Editing a helical minibinder against a viral L7Ae-family protein

The starting design is a 64-residue minibinder that rests its second and third helices against a ribosomal protein L7Ae/L30e/S12e/Gadd45 domain-containing protein from unclassified Caudoviricetes.

Target sequence: MKKEVELLKENMKKKRGTGRTRRMIFEAARQVFLEGRSVVIVAKTEASKVEIASQVTKYFNKSISNNIDVKSMEYSGEYLKSLDKDKVVLYDHYCFEQDLLDLMEKYTMYDK

Starting binder: MSIEEKAEEIVKRFHSSDSVREALRKAYKGLYEAEDPKSLDFYMPLIVVLYDKLEELLEEEANQ

Predicted starting complex, target first:
């Protein structure tokens, strides 16, 4: 019950710093260059959006980076709801962590 | 030798855009299969340098 929520929290902490955001950024470049697609990266906060956008332009030339757009859930919710084109959407893992914890708390609320 | 210097040496042996595309495919496989942070520190700069080389070769091939 509480044990499961704590285990999930510990798992999330353990996975931080393992390079998931970096892998996502490099997957965006692969989608652009090798698959010929446009990409939107969704960050949880405006601060992480700015950091991710900075890394994209740092790592990749303009032919790749011009086809990677970075948006935040904080300020881009309406735009994200209207995305219906051939864009690939990649979510940073922080976007879902609190929702997972909230669901686990509800799921285990009355366990002994 | 730095990881960036190793990447630059690796890239020198590729002479066609097709060979660089294949090297990128292999480097991405390594990036996704890596189980440790040190592998990211190798594959990330390698992929960056491979992209630069690919652009160089594509420009050369377009001028022929």
């Amino acid at each position: 019950m509480k044990k499961e929520v704590e285990l999930l929290k510990e798992n999330m902490k353990k996975k931080r710093g393992t390079g998931r955001t970096r892998r996502m950024i490099f997957e965006a470049a692969r989608q652009v260059f090798l698959e010929g697609r446009s990409v939107v990266i969704v960050a949880k906060t405006e601060a992480s959006k700015v950091e991710i956008a900075s890394q994209v332009t740092k790592y990749f030339n303009k032919s790749i980076s011009n086809n990677i757009d970075v948006k935040s859930m904080e300020y881009s919710g309406e735009y994200l709801k209207s995305l219906d084109k051939d864009k690939v959407v990649l979510y940073d893992h922080y976007c879902f962590e609190q929702d997972l914890l909230d669901l686990m708390e509800k799921y285990t609320m009355y366990d002994k | 030798m730095s990881i960036e210097e190793k990447a630059e040496e690796i890239v020198k042996r590729f002479h066609s855009s097709d060979s660089v595309r294949e090297a990128l495919r292999k480097a991405y496989k390594g990036l996704y299969e890596a189980e440790d942070p040190k592998s990211l520190d190798f594959y990330m700069p390698l992929i960056v340098v491979l992209y630069d080389k690919l652009e160089e070769l594509l420009e050369e091939e377009a001028n022929q």

The binder's Tyr28, Leu31, Met44, Ile47 and Val48 gather around target Phe26, while its Tyr51 lies against target Ala29, Phe33, Phe60 and Ile64. Binder Tyr32, Asp41 and Glu55 make polar contacts with target Glu27, Arg22 and Asn61, respectively.

All structures and binding changes here are computed, not measured, and come from a model's assessment of each variant's interface. Every step edits the parent sequence, meaning the best binder so far.

1. What happens with Lys38Asp and Val48Ala, both in helix 3? The pair is predicted to improve binding. Position 48 trades its packing on target Phe26 for Tyr59, while neither side chain at 38 has a lasting contact. Hydrogen bonds also form from binder Asp52 to target Asn61 and from the binder's Ala34 backbone to target Arg23. Neither edit can be credited alone, and both enter the parent sequence.

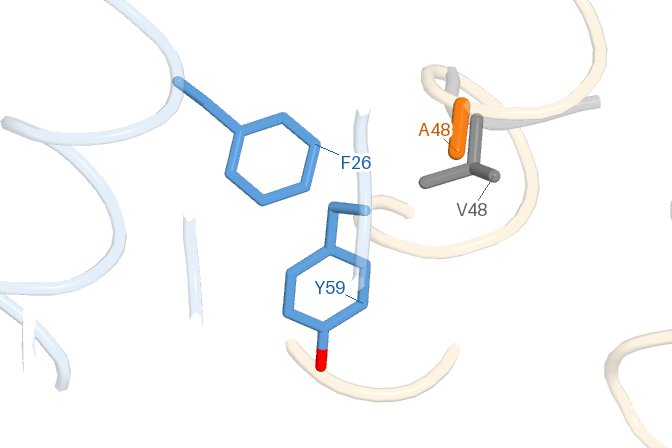
Val48Ala beside target Phe26 and Tyr59, with the old side chain in gray, the new one in orange and target residues in blue. Here and below, any dashes link polar atoms that lie close in one sampled model; the discussion ignores those that don't recur across predictions.

2. How do Asp41Thr and Ala48Met fare? The modelled interface deteriorates, so both are dropped. Met48 reaches target Phe26 as well as Tyr59, but the short, neutral Thr41 cannot keep aspartate's salt bridge to target Arg22. The hydrogen bonds gained in step 1 also vanish, and these losses may outweigh the extra packing.

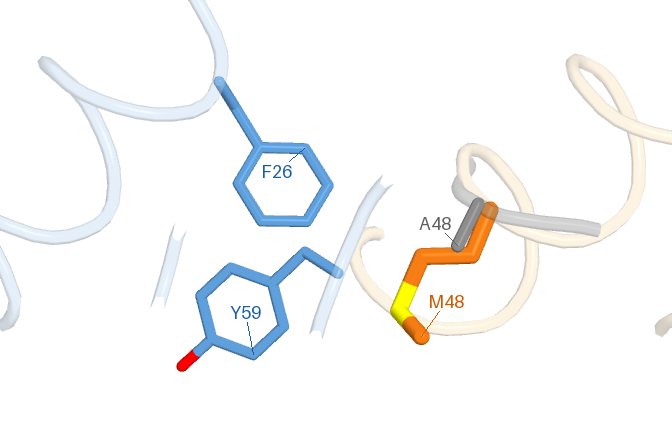
Ala48Met with target Phe26 and Tyr59.

3. What about Tyr32Phe in helix 2, with Asp52Glu and Leu54Phe in helix 3? The combination is computed to be unfavorable and is set aside. Lacking a hydroxyl, Phe32 gives up the hydrogen bond to target Glu27 and moves from Arg23 and Glu27 to Arg30. Glu52 loses aspartate's bond to target Asn61, while Phe54 meets target Phe33 as leucine did. The missing polar contacts are a plausible cause.

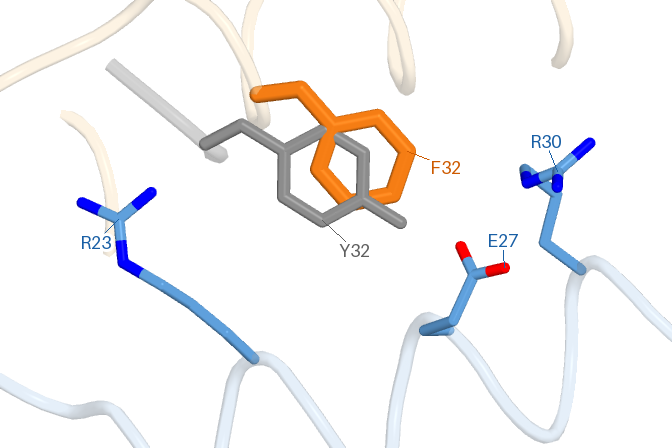
Tyr32Phe with target Arg23, Glu27 and Arg30.

4. Does Val20Ala, in helix 2, make a difference? It is predicted to be helpful and joins the parent sequence. Neither valine nor alanine holds a contact with the target, although binder Leu24, a turn along the helix, now packs against target Leu34. Any benefit is probably indirect, and the contacts leave its cause unclear.

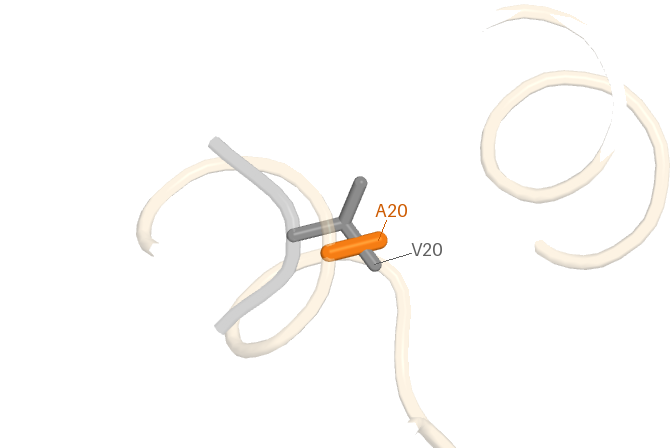
Val20Ala, with no target residue near enough to be drawn.

5. What does Tyr28Phe do in helix 2? It is predicted to impair binding severely and is discarded. In the parent sequence, Tyr28 packs against target Phe26 and Arg30 and hydrogen-bonds to their backbone, whereas the variant cannot be placed with confidence. Only the hydroxyl has been removed, which suggests that its bonds anchor the ring in place.

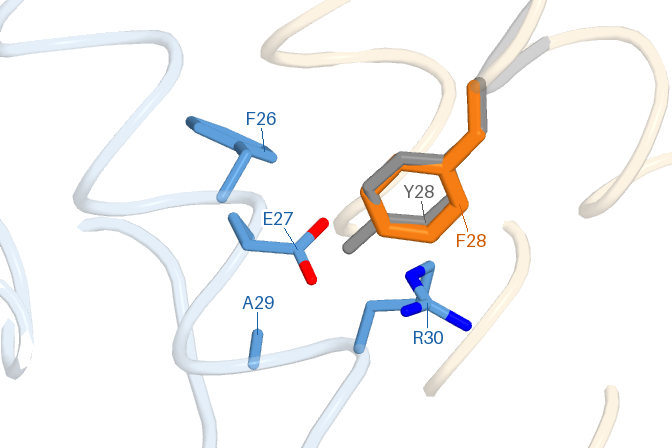
Tyr28Phe laid onto the parent's pose, with target Phe26, Glu27, Ala29 and Arg30.

6. And Asp41Asn together with Pro45Ala, in helix 3? The modelled interface improves, and both carry forward. Asp41 no longer engages the target steadily in this parent, but Asn41 hydrogen-bonds to target Arg22. Position 45 makes no lasting contact either way, though replacing proline may steady the helix. Binder Leu24 also gains target Phe33, and binder Tyr51 bonds to the backbone of target Ala29, while some contacts of binder Ala48 and Glu55 fade.

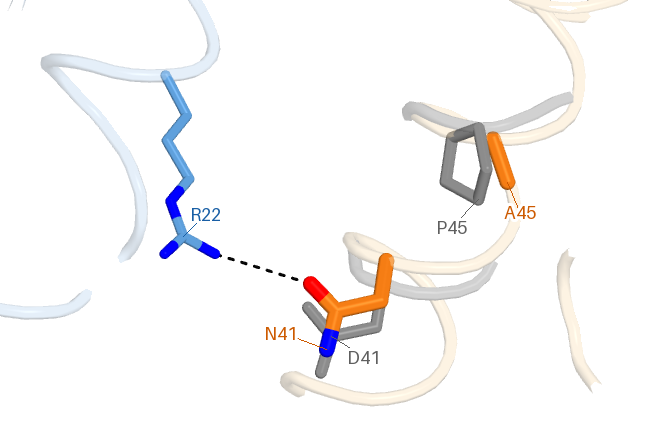
Asp41Asn and Pro45Ala with target Arg22.

7. What comes of Leu40Met, Ala48Val and Leu58Glu, all in helix 3? Together they are computed to be favorable, giving a new parent sequence. The longer Met40 keeps leucine's contact with target Arg23 and adds Gly19. The restored Val48 packs on target Phe26 and Tyr59, which alanine by now only grazes, while Glu58 largely lets go of target Phe33. Fuller packing at 40 and 48 may explain the gain, but the effects cannot be separated.

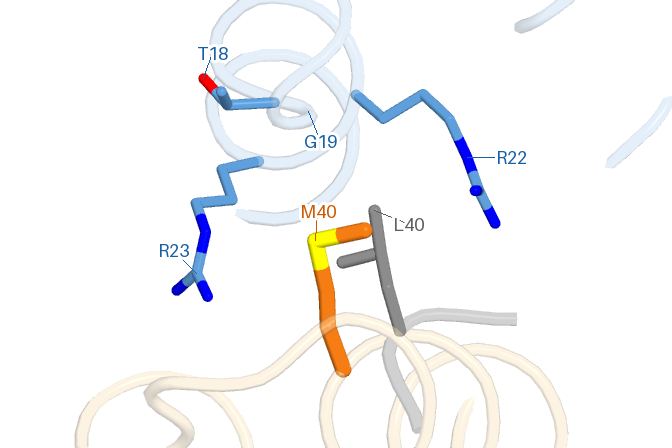
Leu40Met with target Thr18, Gly19, Arg22 and Arg23.

8. How does helix 2 respond to Leu24Arg? The edit is predicted to be very harmful and is not kept. Leu24 sits against target Phe33 and Leu34, and with arginine there the model finds no reliable arrangement. A long, charged side chain is probably a poor match for this greasy patch.

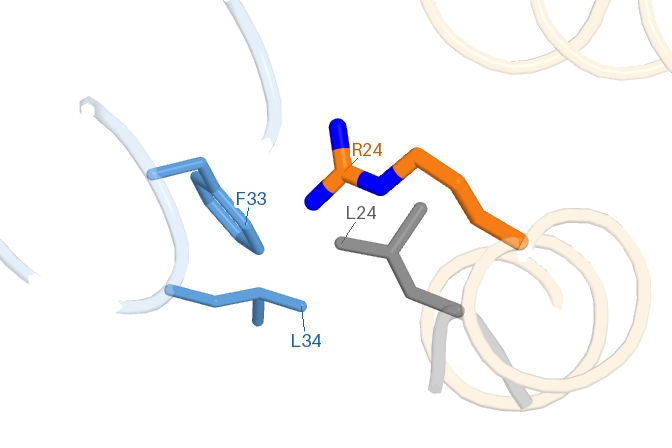
Leu24Arg with target Phe33 and Leu34.

9. What is the effect of Glu58Asp, toward the end of helix 3? It is predicted to be harmless but brings no clear gain, so Glu58 stays. Both acidic side chains merely brush target Phe33, and their length seems to matter little at this fringe of the interface.

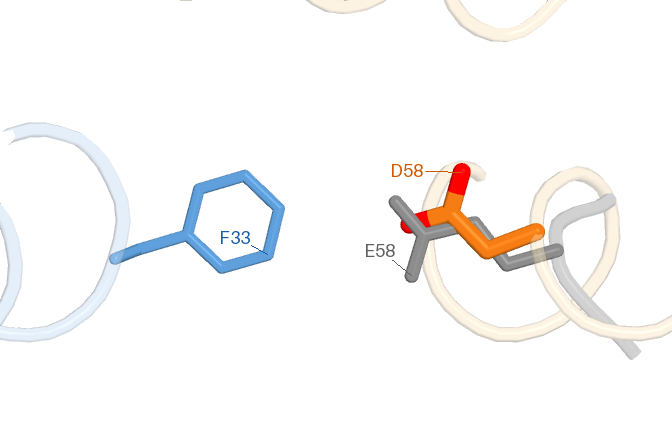
Glu58Asp with target Phe33.

10. Where do Arg25Leu and Tyr32Ser, both in helix 2, lead? The modelled interface deteriorates sharply, and the parent sequence stands. Leu25 packs against target Leu34 just as arginine does. Ser32, however, loses the hydrogen bond to target Glu27 and only skims Arg23. Serine's hydroxyl probably cannot reach far enough, which would echo step 3, though neither step changes position 32 alone.

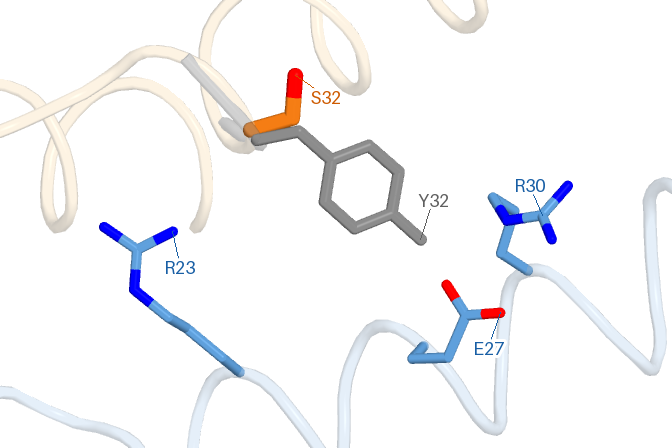
Tyr32Ser with target Arg23, Glu27 and Arg30.

11. What follows from Leu24Pro and Leu31Ile in helix 2, plus Glu55Asp in helix 3? The set is computed to be strongly unfavorable and is rejected. In the parent, Leu24 covers target Phe33 and Leu34, Leu31 packs on target Phe26 and bonds through its backbone to Arg23, and Glu55 rests against target Asn61. The variant has no trustworthy pose. Proline is a natural suspect because it disrupts helices, but the other edits may contribute.

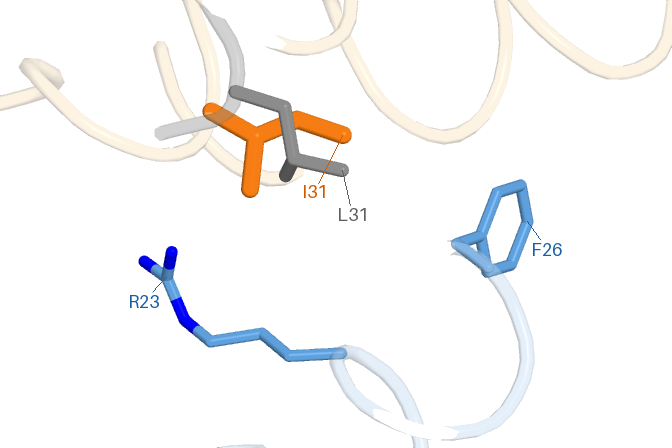
Leu31Ile laid onto the parent's pose, with target Arg23 and Phe26.

12. How about Leu24Phe paired with Met40Asn? These are predicted to impair binding greatly, and neither is retained. The model can no longer dock the binder with confidence. Phenylalanine may be too bulky for leucine's place against target Phe33 and Leu34, or the short, polar asparagine may fail to replace methionine's packing on target Gly19 and Arg23.

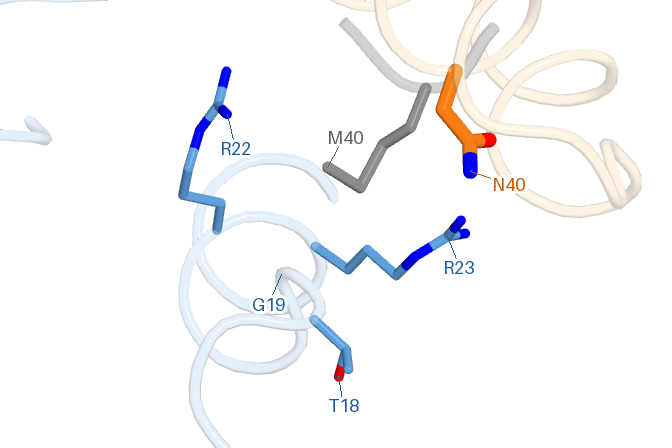
Met40Asn laid onto the parent's pose, with target Thr18, Gly19, Arg22 and Arg23.

13. What do Arg21Tyr, Tyr28Phe and Ile47Phe do together? They are predicted to be highly harmful, leaving the parent sequence unchanged. Arg21, in helix 2, normally lies against target Phe33, and Ile47, in helix 3, against target Phe26, but this variant's placement is uncertain. Tyr28Phe alone has a similar effect in step 5, so little can be concluded about the other edits.

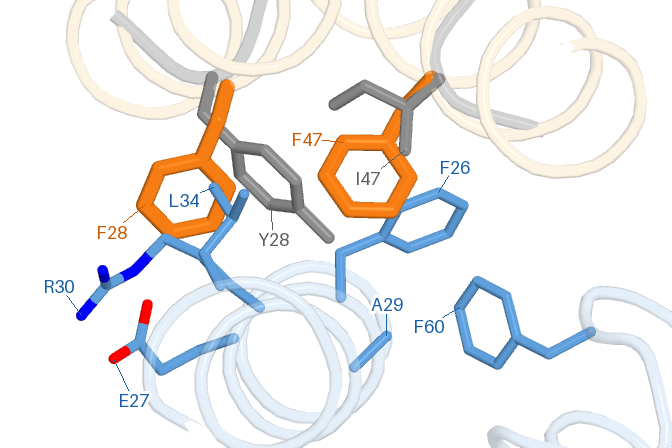
Tyr28Phe and Ile47Phe laid onto the parent's pose, with target residues including Phe26, Arg30 and Phe60.

14. And if Arg21Tyr and Tyr28Phe come with Glu55Asp instead? The modelled interface again deteriorates steeply, and the edits are abandoned. This time the binder sits differently. Position 21 moves from target Phe33 to Arg22, Arg23 and Phe26. Phe28, without tyrosine's backbone bonds, settles among target Phe26, Ala29, Phe33, Phe60 and Ile64, and position 55 leaves target Asn61 for a salt bridge with Arg30. The shift fits the idea that Tyr28's hydroxyl holds the original orientation.

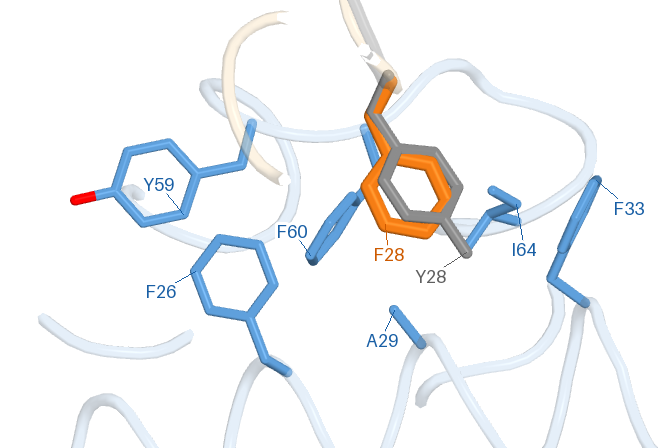
Tyr28Phe with the parent laid onto the new pose, showing target Phe26, Ala29, Phe33, Tyr59, Phe60 and Ile64.

15. What results from Met44Tyr and Tyr51Glu in helix 3? The pair is computed to be very unfavorable and is left behind. Met44 lies across target Arg22, Arg23 and Phe26, and Tyr51 fills the hydrophobic patch of target Ala29, Phe33, Phe60 and Ile64. No dependable pose survives the edits. Glutamate would put a charge in that patch, and a rigid ring may not fit where methionine does.

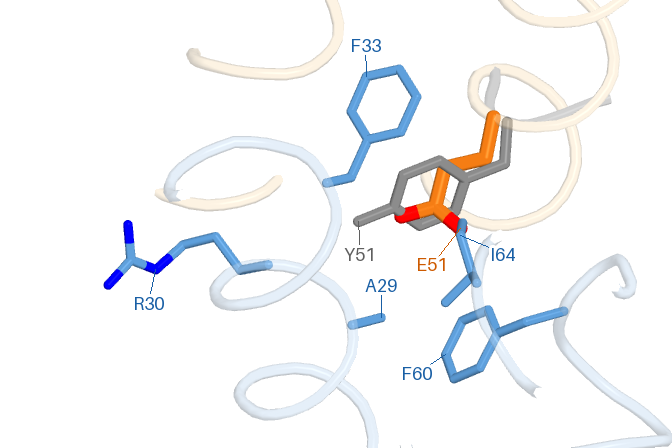
Tyr51Glu laid onto the parent's pose, with target Ala29, Arg30, Phe33, Phe60 and Ile64.

16. What do Met44Asp and Ile47Lys bring to helix 3? They are predicted to impair binding heavily and are not adopted. Both original side chains pack against target Phe26, and with charges in their place the model cannot settle on a pose. Although target Arg22 and Arg23 lie near position 44, any attraction to aspartate apparently fails to repay the lost hydrophobic cover.

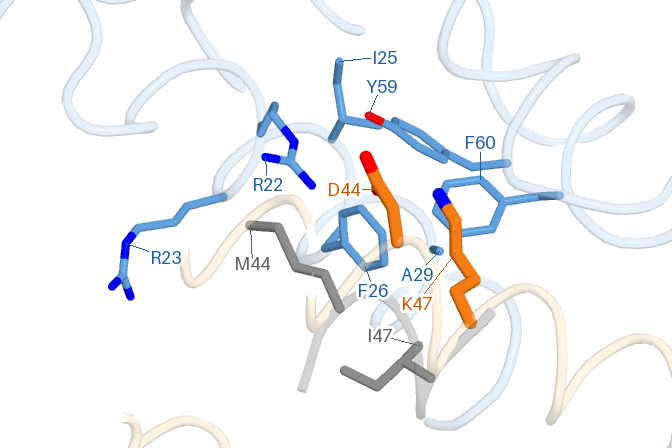
Met44Asp and Ile47Lys laid onto the parent's pose, with target residues including Arg22, Arg23, Phe26 and Tyr59.

The best design overall comes from step 7, with a confidently modelled interface and far better predicted binding than the start. It carries Val20Ala, Lys38Asp, Leu40Met, Asp41Asn, Pro45Ala and Leu58Glu, with position 48 back at valine.

Final binder: MSIEEKAEEIVKRFHSSDSAREALRKAYKGLYEAEDPDSMNFYMALIVVLYDKLEELEEEEANQ

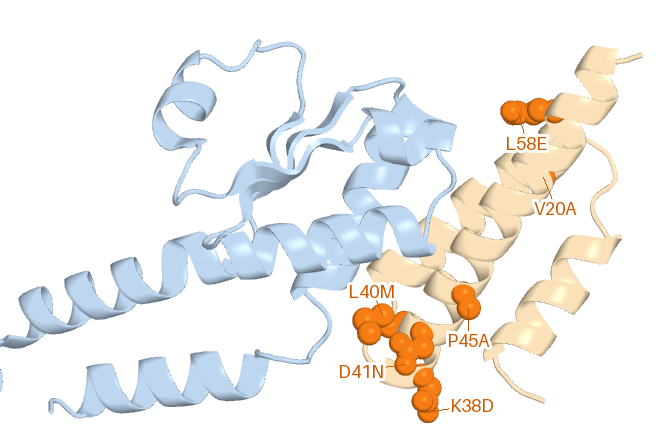
The final complex, with the target in pale blue, the binder in pale orange and side chains that differ from the start as orange spheres.

For this target, the predictions favor hydrophobic cover held in place by well-aimed hydrogen bonds. Target Phe26 is best surrounded by the binder's Leu31, Met44, Ile47 and Val48, and the patch around target Phe33 by Leu24, Tyr51 and Leu54. The clearest single-edit evidence supports tyrosine at 28, with its hydroxyl on the target's backbone, and leucine over arginine at 24.

Combined edits point more tentatively to tyrosine at binder position 32 for target Glu27, methionine at 40 for target Gly19 and Arg23, and asparagine at 41 for target Arg22. Alanine is favored over valine at 20, while 58 accepts either acid. The predictions argue against removing the hydroxyl at 28 or putting a charge at 24 and, less certainly, against proline at 24 or charges at 44, 47 and 51.